# Shaping a nanobody against a RimI-like acetylase

The target is a ribosomal protein S18 acetylase RimI-like enzyme from Actinomycetes.

Target sequence: MLARVPPIRPARRDDVERMRAIERAAGEMFRPLGMDLVADDEPLPAAHIQKFVDDDRAWVAEVDGTVAGYLLAAVVDGEGHVEQVSVDPAFAGRRIGAALVEHAASRYGDLTLTTFRDVAWNGPYYERLGFRWSDDDEIGPELRAVREAERAHGLDRWPRGCMRRPSVPGATLAP

Starting nanobody, numbered sequentially along the chain: EVQLVESGGGVVQPGGSLRLSCVASRIIIRYSIMAWYRQTPGNQRDWLATISRHGILVYADSVKGRFTVSRDNAKNTVYLQMNSLRPEDTALYYCRDLFSEYWGQGTLVTVSS

Modelled complex:
Amino acid sequence: MLARVPPIRPARRDDVERMRAIERAAGEMFRPLGMDLVADDEPLPAAHIQKFVDDDRAWVAEVDGTVAGYLLAAVVDGEGHVEQVSVDPAFAGRRIGAALVEHAASRYGDLTLTTFRDVAWNGPYYERLGFRWSDDDEIGPELRAVREAERAHGLDRWPRGCMRRPSVPGATLAP
Amino acid sequence: EVQLVESGGGVVQPGGSLRLSCVASRIIIRYSIMAWYRQTPGNQRDWLATISRHGILVYADSVKGRFTVSRDNAKNTVYLQMNSLRPEDTALYYCRDLFSEYWGQGTLVTVSS
Repeated sequence: MLARVPPIRPARRDDVERMRAIERAAGEMFRPLGMDLVADDEPLPAAHIQKFVDDDRAWVAEVDGTVAGYLLAAVVDGEGHVEQVSVDPAFAGRRIGAALVEHAASRYGDLTLTTFRDVAWNGPYYERLGFRWSDDDEIGPELRAVREAERAHGLDRWPRGCMRRPSVPGATLAP
Repeated sequence: EVQLVESGGGVVQPGGSLRLSCVASRIIIRYSIMAWYRQTPGNQRDWLATISRHGILVYADSVKGRFTVSRDNAKNTVYLQMNSLRPEDTALYYCRDLFSEYWGQGTLVTVSS
């Protein structure tokens, strides 16, 4: 089945404030669930996001010339890690998150992330993208440290965990 | 470009103490997850400790109770206080933003009699 894929490109420095605006808008989706801790978290500072941009570890999806979503990646325990992926709610339902994740997978191979188990656009969504929940003995020391810090910050008030997406043989590569 | 400069290494006797410093530029440590590592010749770098954006400290079992991480946001600096040093702590020590691929040159700690 072929689906229209929005153009993915490296983020530029002039995208950073739009990326932060997307993060604020996406974060507000948690408030109706009573997850004010999540909704009230500020986006990463512009200077911090700019380091991802400068290191070629940030990408945006464009829809009709508008940046509609973004992804920040890192290397954690020697594997690609999705540090942040966010889609402007006004552009929901266009497979933007999937396109961003596929782009990251083409660059890093296996991917990890941390997310909420029961929020519809988190764990269940990532399962449909090929992520599976990691058992405790599958988590390396750097990812474990991330999870412990999240737990101490209070995020485990809602069920949360690590997911992994293995590389898929024969996946299409971007030119 | 991100730069992390480790310092404070040296030669110390077993049971001694050292305090390492990591001065960062072009990142804001307060918003970063900073980590300490060490490397012995012929081995991969070992993770030792992490300080999260929110100040949460996580330690490897091998150093828990002996090493302490702290930070000074005004100086954009992370510290590793190392106590009760043992010969097996002899290594090149690095700090790193956990989500960065940058590695500095490190600072050498030698624990010997």

All structures here are modeled, so every effect on binding is a prediction rather than a measurement.

## The three binder loops

Which way does affinity move when the binder takes S32D in CDR1 and V58T in CDR2? Downward, by prediction. Neither this variant nor the starting design settles into a reliable pose, so contacts cannot explain the drop. The starting design remains the parent, the best so far.

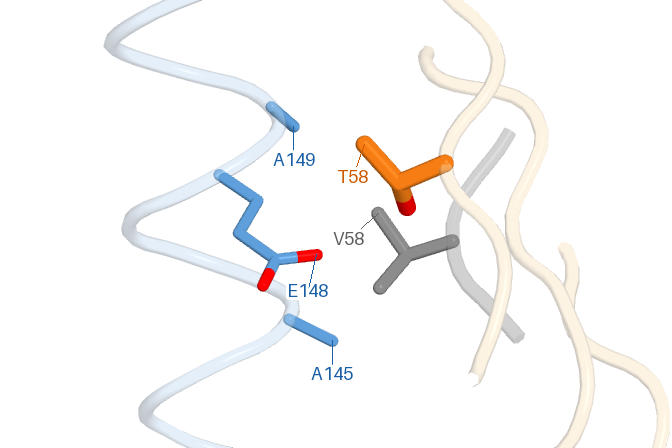
V58T near target A145, E148 and A149, with the old side chain gray, the new one orange and target residues blue. Only one of the repeated predictions is pictured each time, with dashes for its possible hydrogen bonds; some don't hold up in repeat predictions, and the text doesn't count them.

Do R26M in CDR1 and L98G in CDR3 make the association less stable? No, it is predicted to become more stable, and a well-defined pose appears. M26 makes no lasting contact, and G98 only grazes target R57 and A74. The benefit may be indirect, with glycine perhaps giving CDR3 room to settle, but the two effects cannot be separated. This variant becomes the parent.

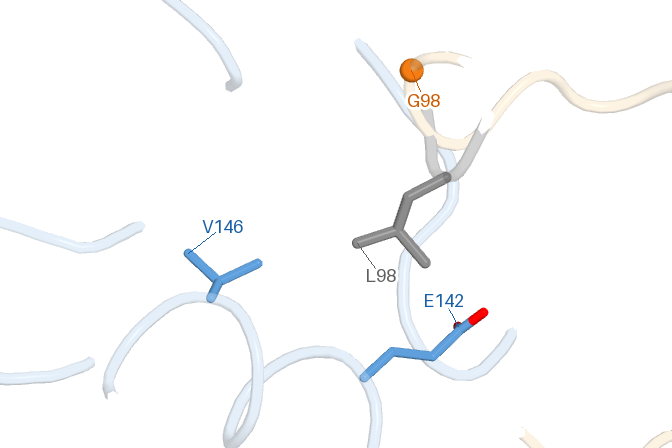
L98G with target E142 and V146.

How do H54R in CDR2 and F99V in CDR3 change binding? They sharply erode predicted binding. In the parent, binder H54 rests against target H153, while F99 lies on target V76, E142 and V146 and forms a main-chain hydrogen bond with V75. The variant has no dependable pose. Losing the large ring may leave a gap in this setting, although either mutation could be responsible.

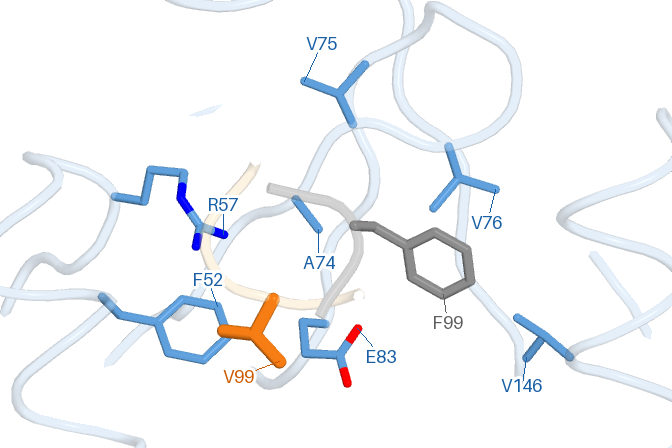
F99V laid onto the parent's pose, with target F52, R57, A74, V75, V76, E83 and V146.

Good or bad for binding: V58N with the CDR3 mutation S100E? Very bad, in the model, which no longer places the binder reliably. Binder V58 sits on the target helix at A145, E148 and A149, where a polar amide may be a poor substitute. S100 only brushes target K51, D55 and R57, a mixture of charges that could attract or repel glutamate.

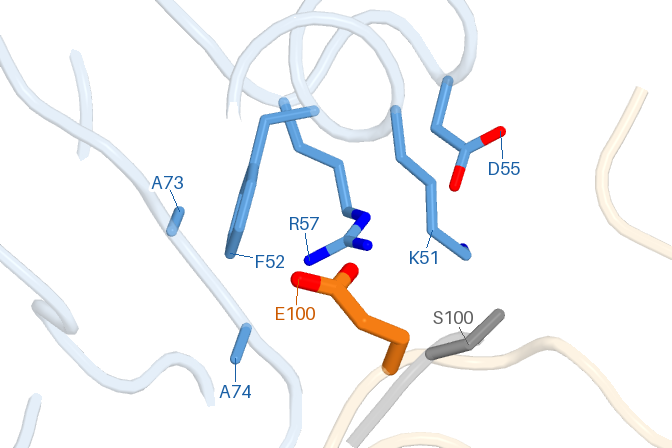
S100E laid onto the parent's pose, with target K51, F52, D55, R57, A73 and A74.

## CDR1 and the surface around target H48

Where do Y31E and S32R send affinity? Steeply downward, the prediction says, and the pose becomes uncertain. Binder Y31 lies against target P45, and its backbone hydrogen-bonds to H48, which binder S32 touches lightly. Aromatic rings pair well with proline, and glutamate offers no comparable flat face. Arginine also brings much more bulk than serine.

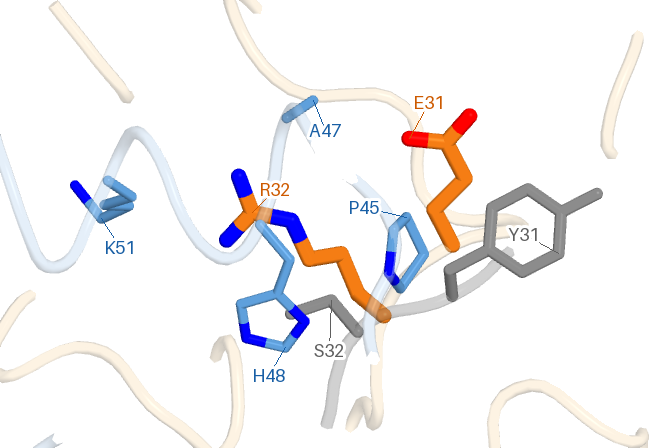
Y31E and S32R with target P45, A47, H48 and K51.

Is the complex less stable with Y31I and G98N? Yes, it is expected to be far less stable, with no settled pose. Isoleucine keeps binder position 31 hydrophobic but takes the ring away from target P45. Asparagine restricts the backbone more than glycine and adds a side chain near target R57 and A74. Either could upset the fit.

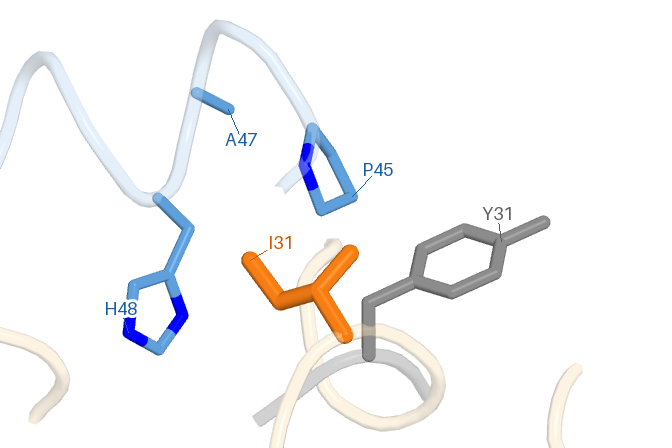
Y31I with target P45, A47 and H48.

What do S32Q and H54N do to binding? They weaken it greatly, according to the model. Glutamine lengthens the binder side chain beside target H48, while asparagine removes the ring that meets target H153. Both amides can form hydrogen bonds, but no reliable pose emerges to show them finding partners.

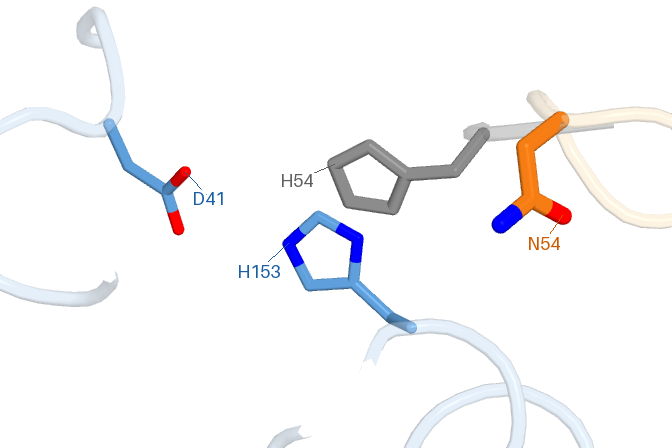
H54N with target D41 and H153.

## CDR2 and the target helix leading to H153

Are H54G and I56T good or bad for binding? They are predicted to be very bad. Binder I56 covers target A149, A152 and H153, and H54 also leans on H153. Shrinking both at once may leave too little against this end of the helix, which would explain why the pose is lost.

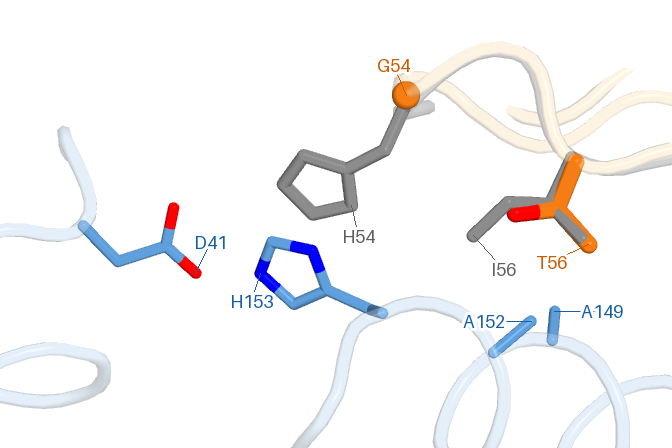
I56T and H54G laid onto the parent's pose, with target D41, A149, A152 and H153.

In which direction do Y31L and I56F shift affinity? Far downward, as computed, leaving no trustworthy pose. Leucine again removes the ring over target P45. Phenylalanine adds one over target A149 and A152, where the alanines may let the helix approach too closely to accommodate it. Hydrophobic character alone does not seem sufficient.

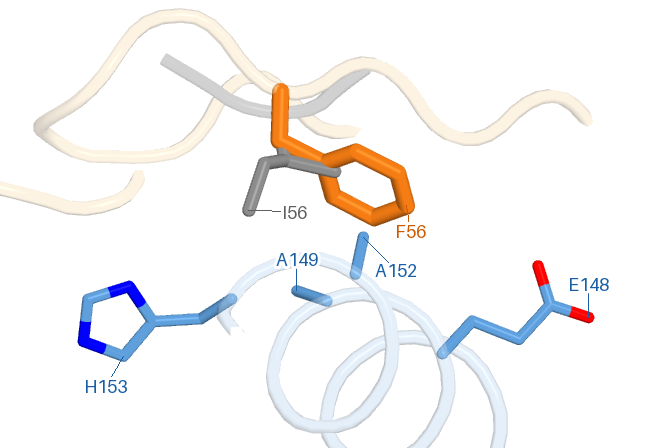
I56F laid onto the parent's pose, with target E148, A149, A152 and H153.

Do H54E and F99I destabilize the association? Yes, severely in the prediction, and the binder's placement becomes unclear. Glutamate replaces the ring on target H153 and brings a negative charge near target D41, which may repel it. Isoleucine may not span target V76, E142 and V146 as the parent's F99 does.

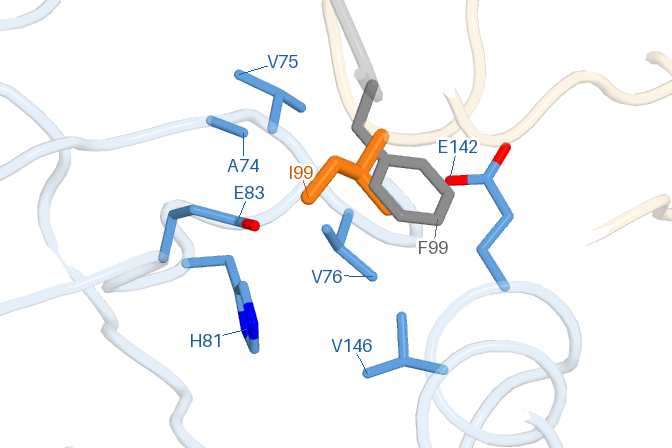
F99I with target A74, V75, V76, H81, E83, E142 and V146.

How does binding respond to S32L together with R53T in CDR2? Modeled binding erodes badly, and the pose goes with it. Binder R53 lies against target L44 and forms a salt bridge with E83. Threonine has neither the reach nor the charge to do the same, while leucine may crowd target H48.

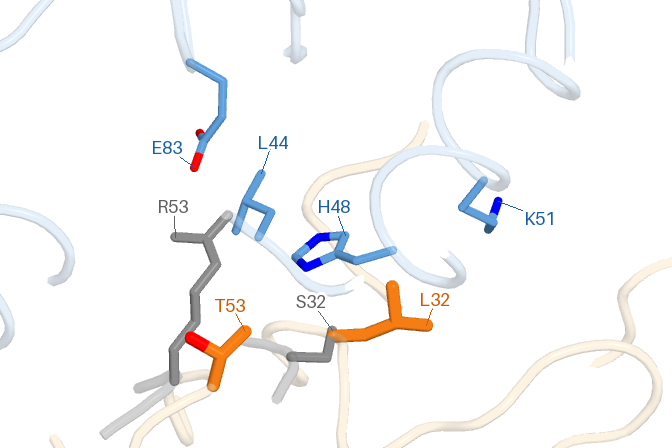
R53T and S32L with target L44, H48, K51 and E83.

Good or bad: I27V in CDR1 with H54S? Very bad for predicted binding, with no convincing pose. Valine trims one carbon from the binder side chain resting on target K51, and serine is probably too short to cover target H153. Two modest contacts may be weakened together.

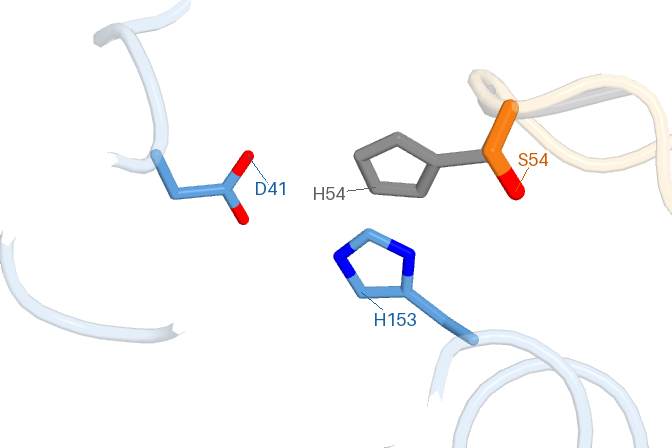
H54S laid onto the parent's pose, with target D41 and H153.

Which way does affinity go with S32L and V58T? Sharply down, by prediction, and again the pose dissolves. Threonine has nearly the shape of valine but presents a hydroxyl to the largely nonpolar patch at target A145, E148 and A149. That may be costly, though leucine beside target H48 could equally be the cause. The parent still carries only R26M and L98G.

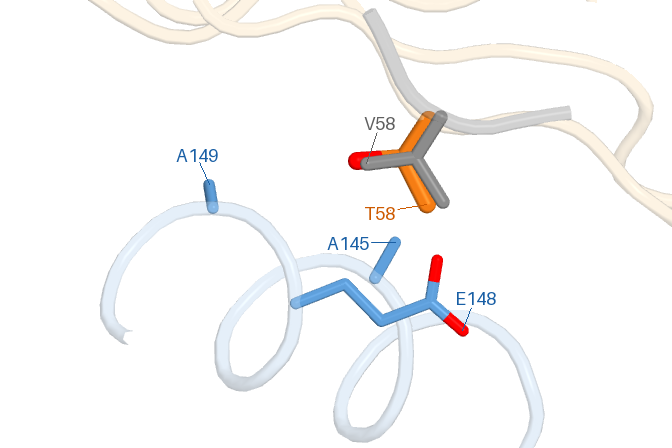
V58T with target A145, E148 and A149.

## CDR3 and the target's strands

Do I33R in CDR1 and F99V loosen the association? No, it is predicted to become much more stable. Binder I33 scarcely reaches target E83, whereas R33 forms a salt bridge with it and lies against V146. Binder V99 keeps the main-chain bond to target V75 but trades the phenylalanine's contacts for F52 and A74, and its backbone gains a hydrogen bond to R57.

F99V fared poorly alongside H54R, so context appears to matter. Arginine may take over the space by target V146 while valine settles elsewhere, although neither mutation is tested alone. This variant becomes the parent.

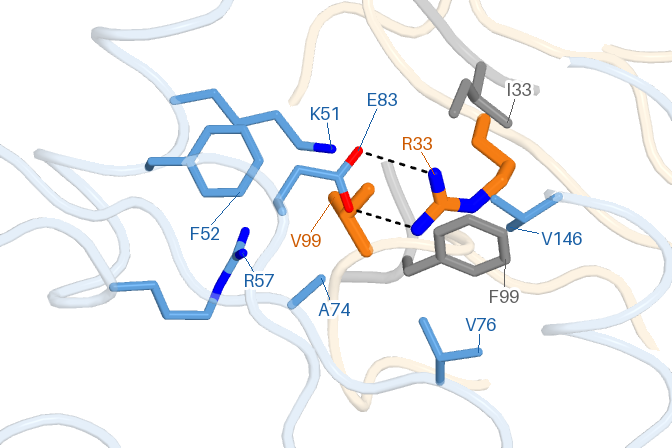
F99V and I33R with target K51, F52, R57, A74, V76, E83 and V146.

What happens to binding with R96L and V99L, both in CDR3? It is expected to weaken drastically, and no firm pose remains. Binder R96 forms a salt bridge with target E142 and a hydrogen bond to the backbone of V75, and a leucine side chain can make neither. At position 99, leucine may also be too long for valine's place against target F52 and A74.

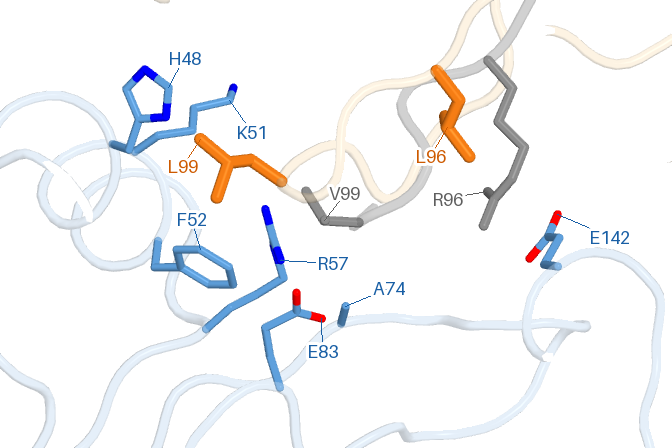
V99L and R96L with target H48, K51, F52, R57, A74, E83 and E142.

## The edge between target D41 and H153

Good or bad for binding: H54R with I56T? Good, the model predicts. Binder R54 keeps the contact with target H153 and adds a salt bridge to D41. T56 gives up H153 but stays on A149 and A152. Nearby, binder T50 gains a contact with target A145 as framework W47 loses one.

Each mutation appeared earlier in a much poorer variant, with a different partner and parent. Here the long arginine may make up for the smaller threonine, in a pose now supported by R33 and V99. Both are kept.

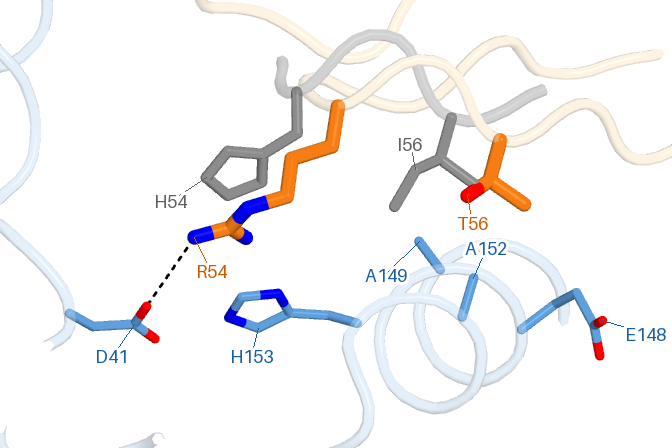
I56T and H54R with target D41, E148, A149, A152 and H153.

## What the target wants

That last variant is the best overall. It carries R26M, I33R, H54R, I56T, L98G and F99V, has a confidently modeled interface, and is predicted to bind far better than the starting design.

Final sequence: EVQLVESGGGVVQPGGSLRLSCVASMIIIRYSRMAWYRQTPGNQRDWLATISRRGTLVYADSVKGRFTVSRDNAKNTVYLQMNSLRPEDTALYYCRDGVSEYWGQGTLVTVSS

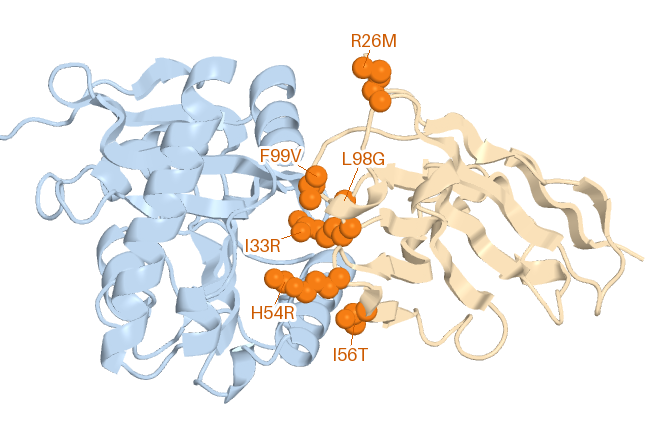
The whole final complex, with the target pale blue, the binder pale orange and side chains that differ from the start as orange spheres.

The predictions favor arginines that reach the target's acidic residues: binder R33 to E83, R54 to D41 and R96 to E142, which also takes a hydrogen bond from framework Y37. Binder R53 ends up resting on target L44, without its earlier salt bridge.

They also favor compact side chains along the target's alanine-rich helix, with binder T50 and V58 on A145, and T56 on A149 and A152. Aromatic residues flank these contacts, with binder Y31 on target P45 and H48, W47 on P141, and Y102 on D55. In CDR3, the preferred combination is glycine at 98 and, when R33 is present, valine at 99 against target F52, with binder E101 lying on V75.

Because the mutations all come in pairs, the cautions are tentative. The predictions argue against removing the ring at binder position 31, enlarging S32, putting short or acidic residues at 54, adding bulk at 56, making 58 polar, or giving up the arginines at 53 and 96.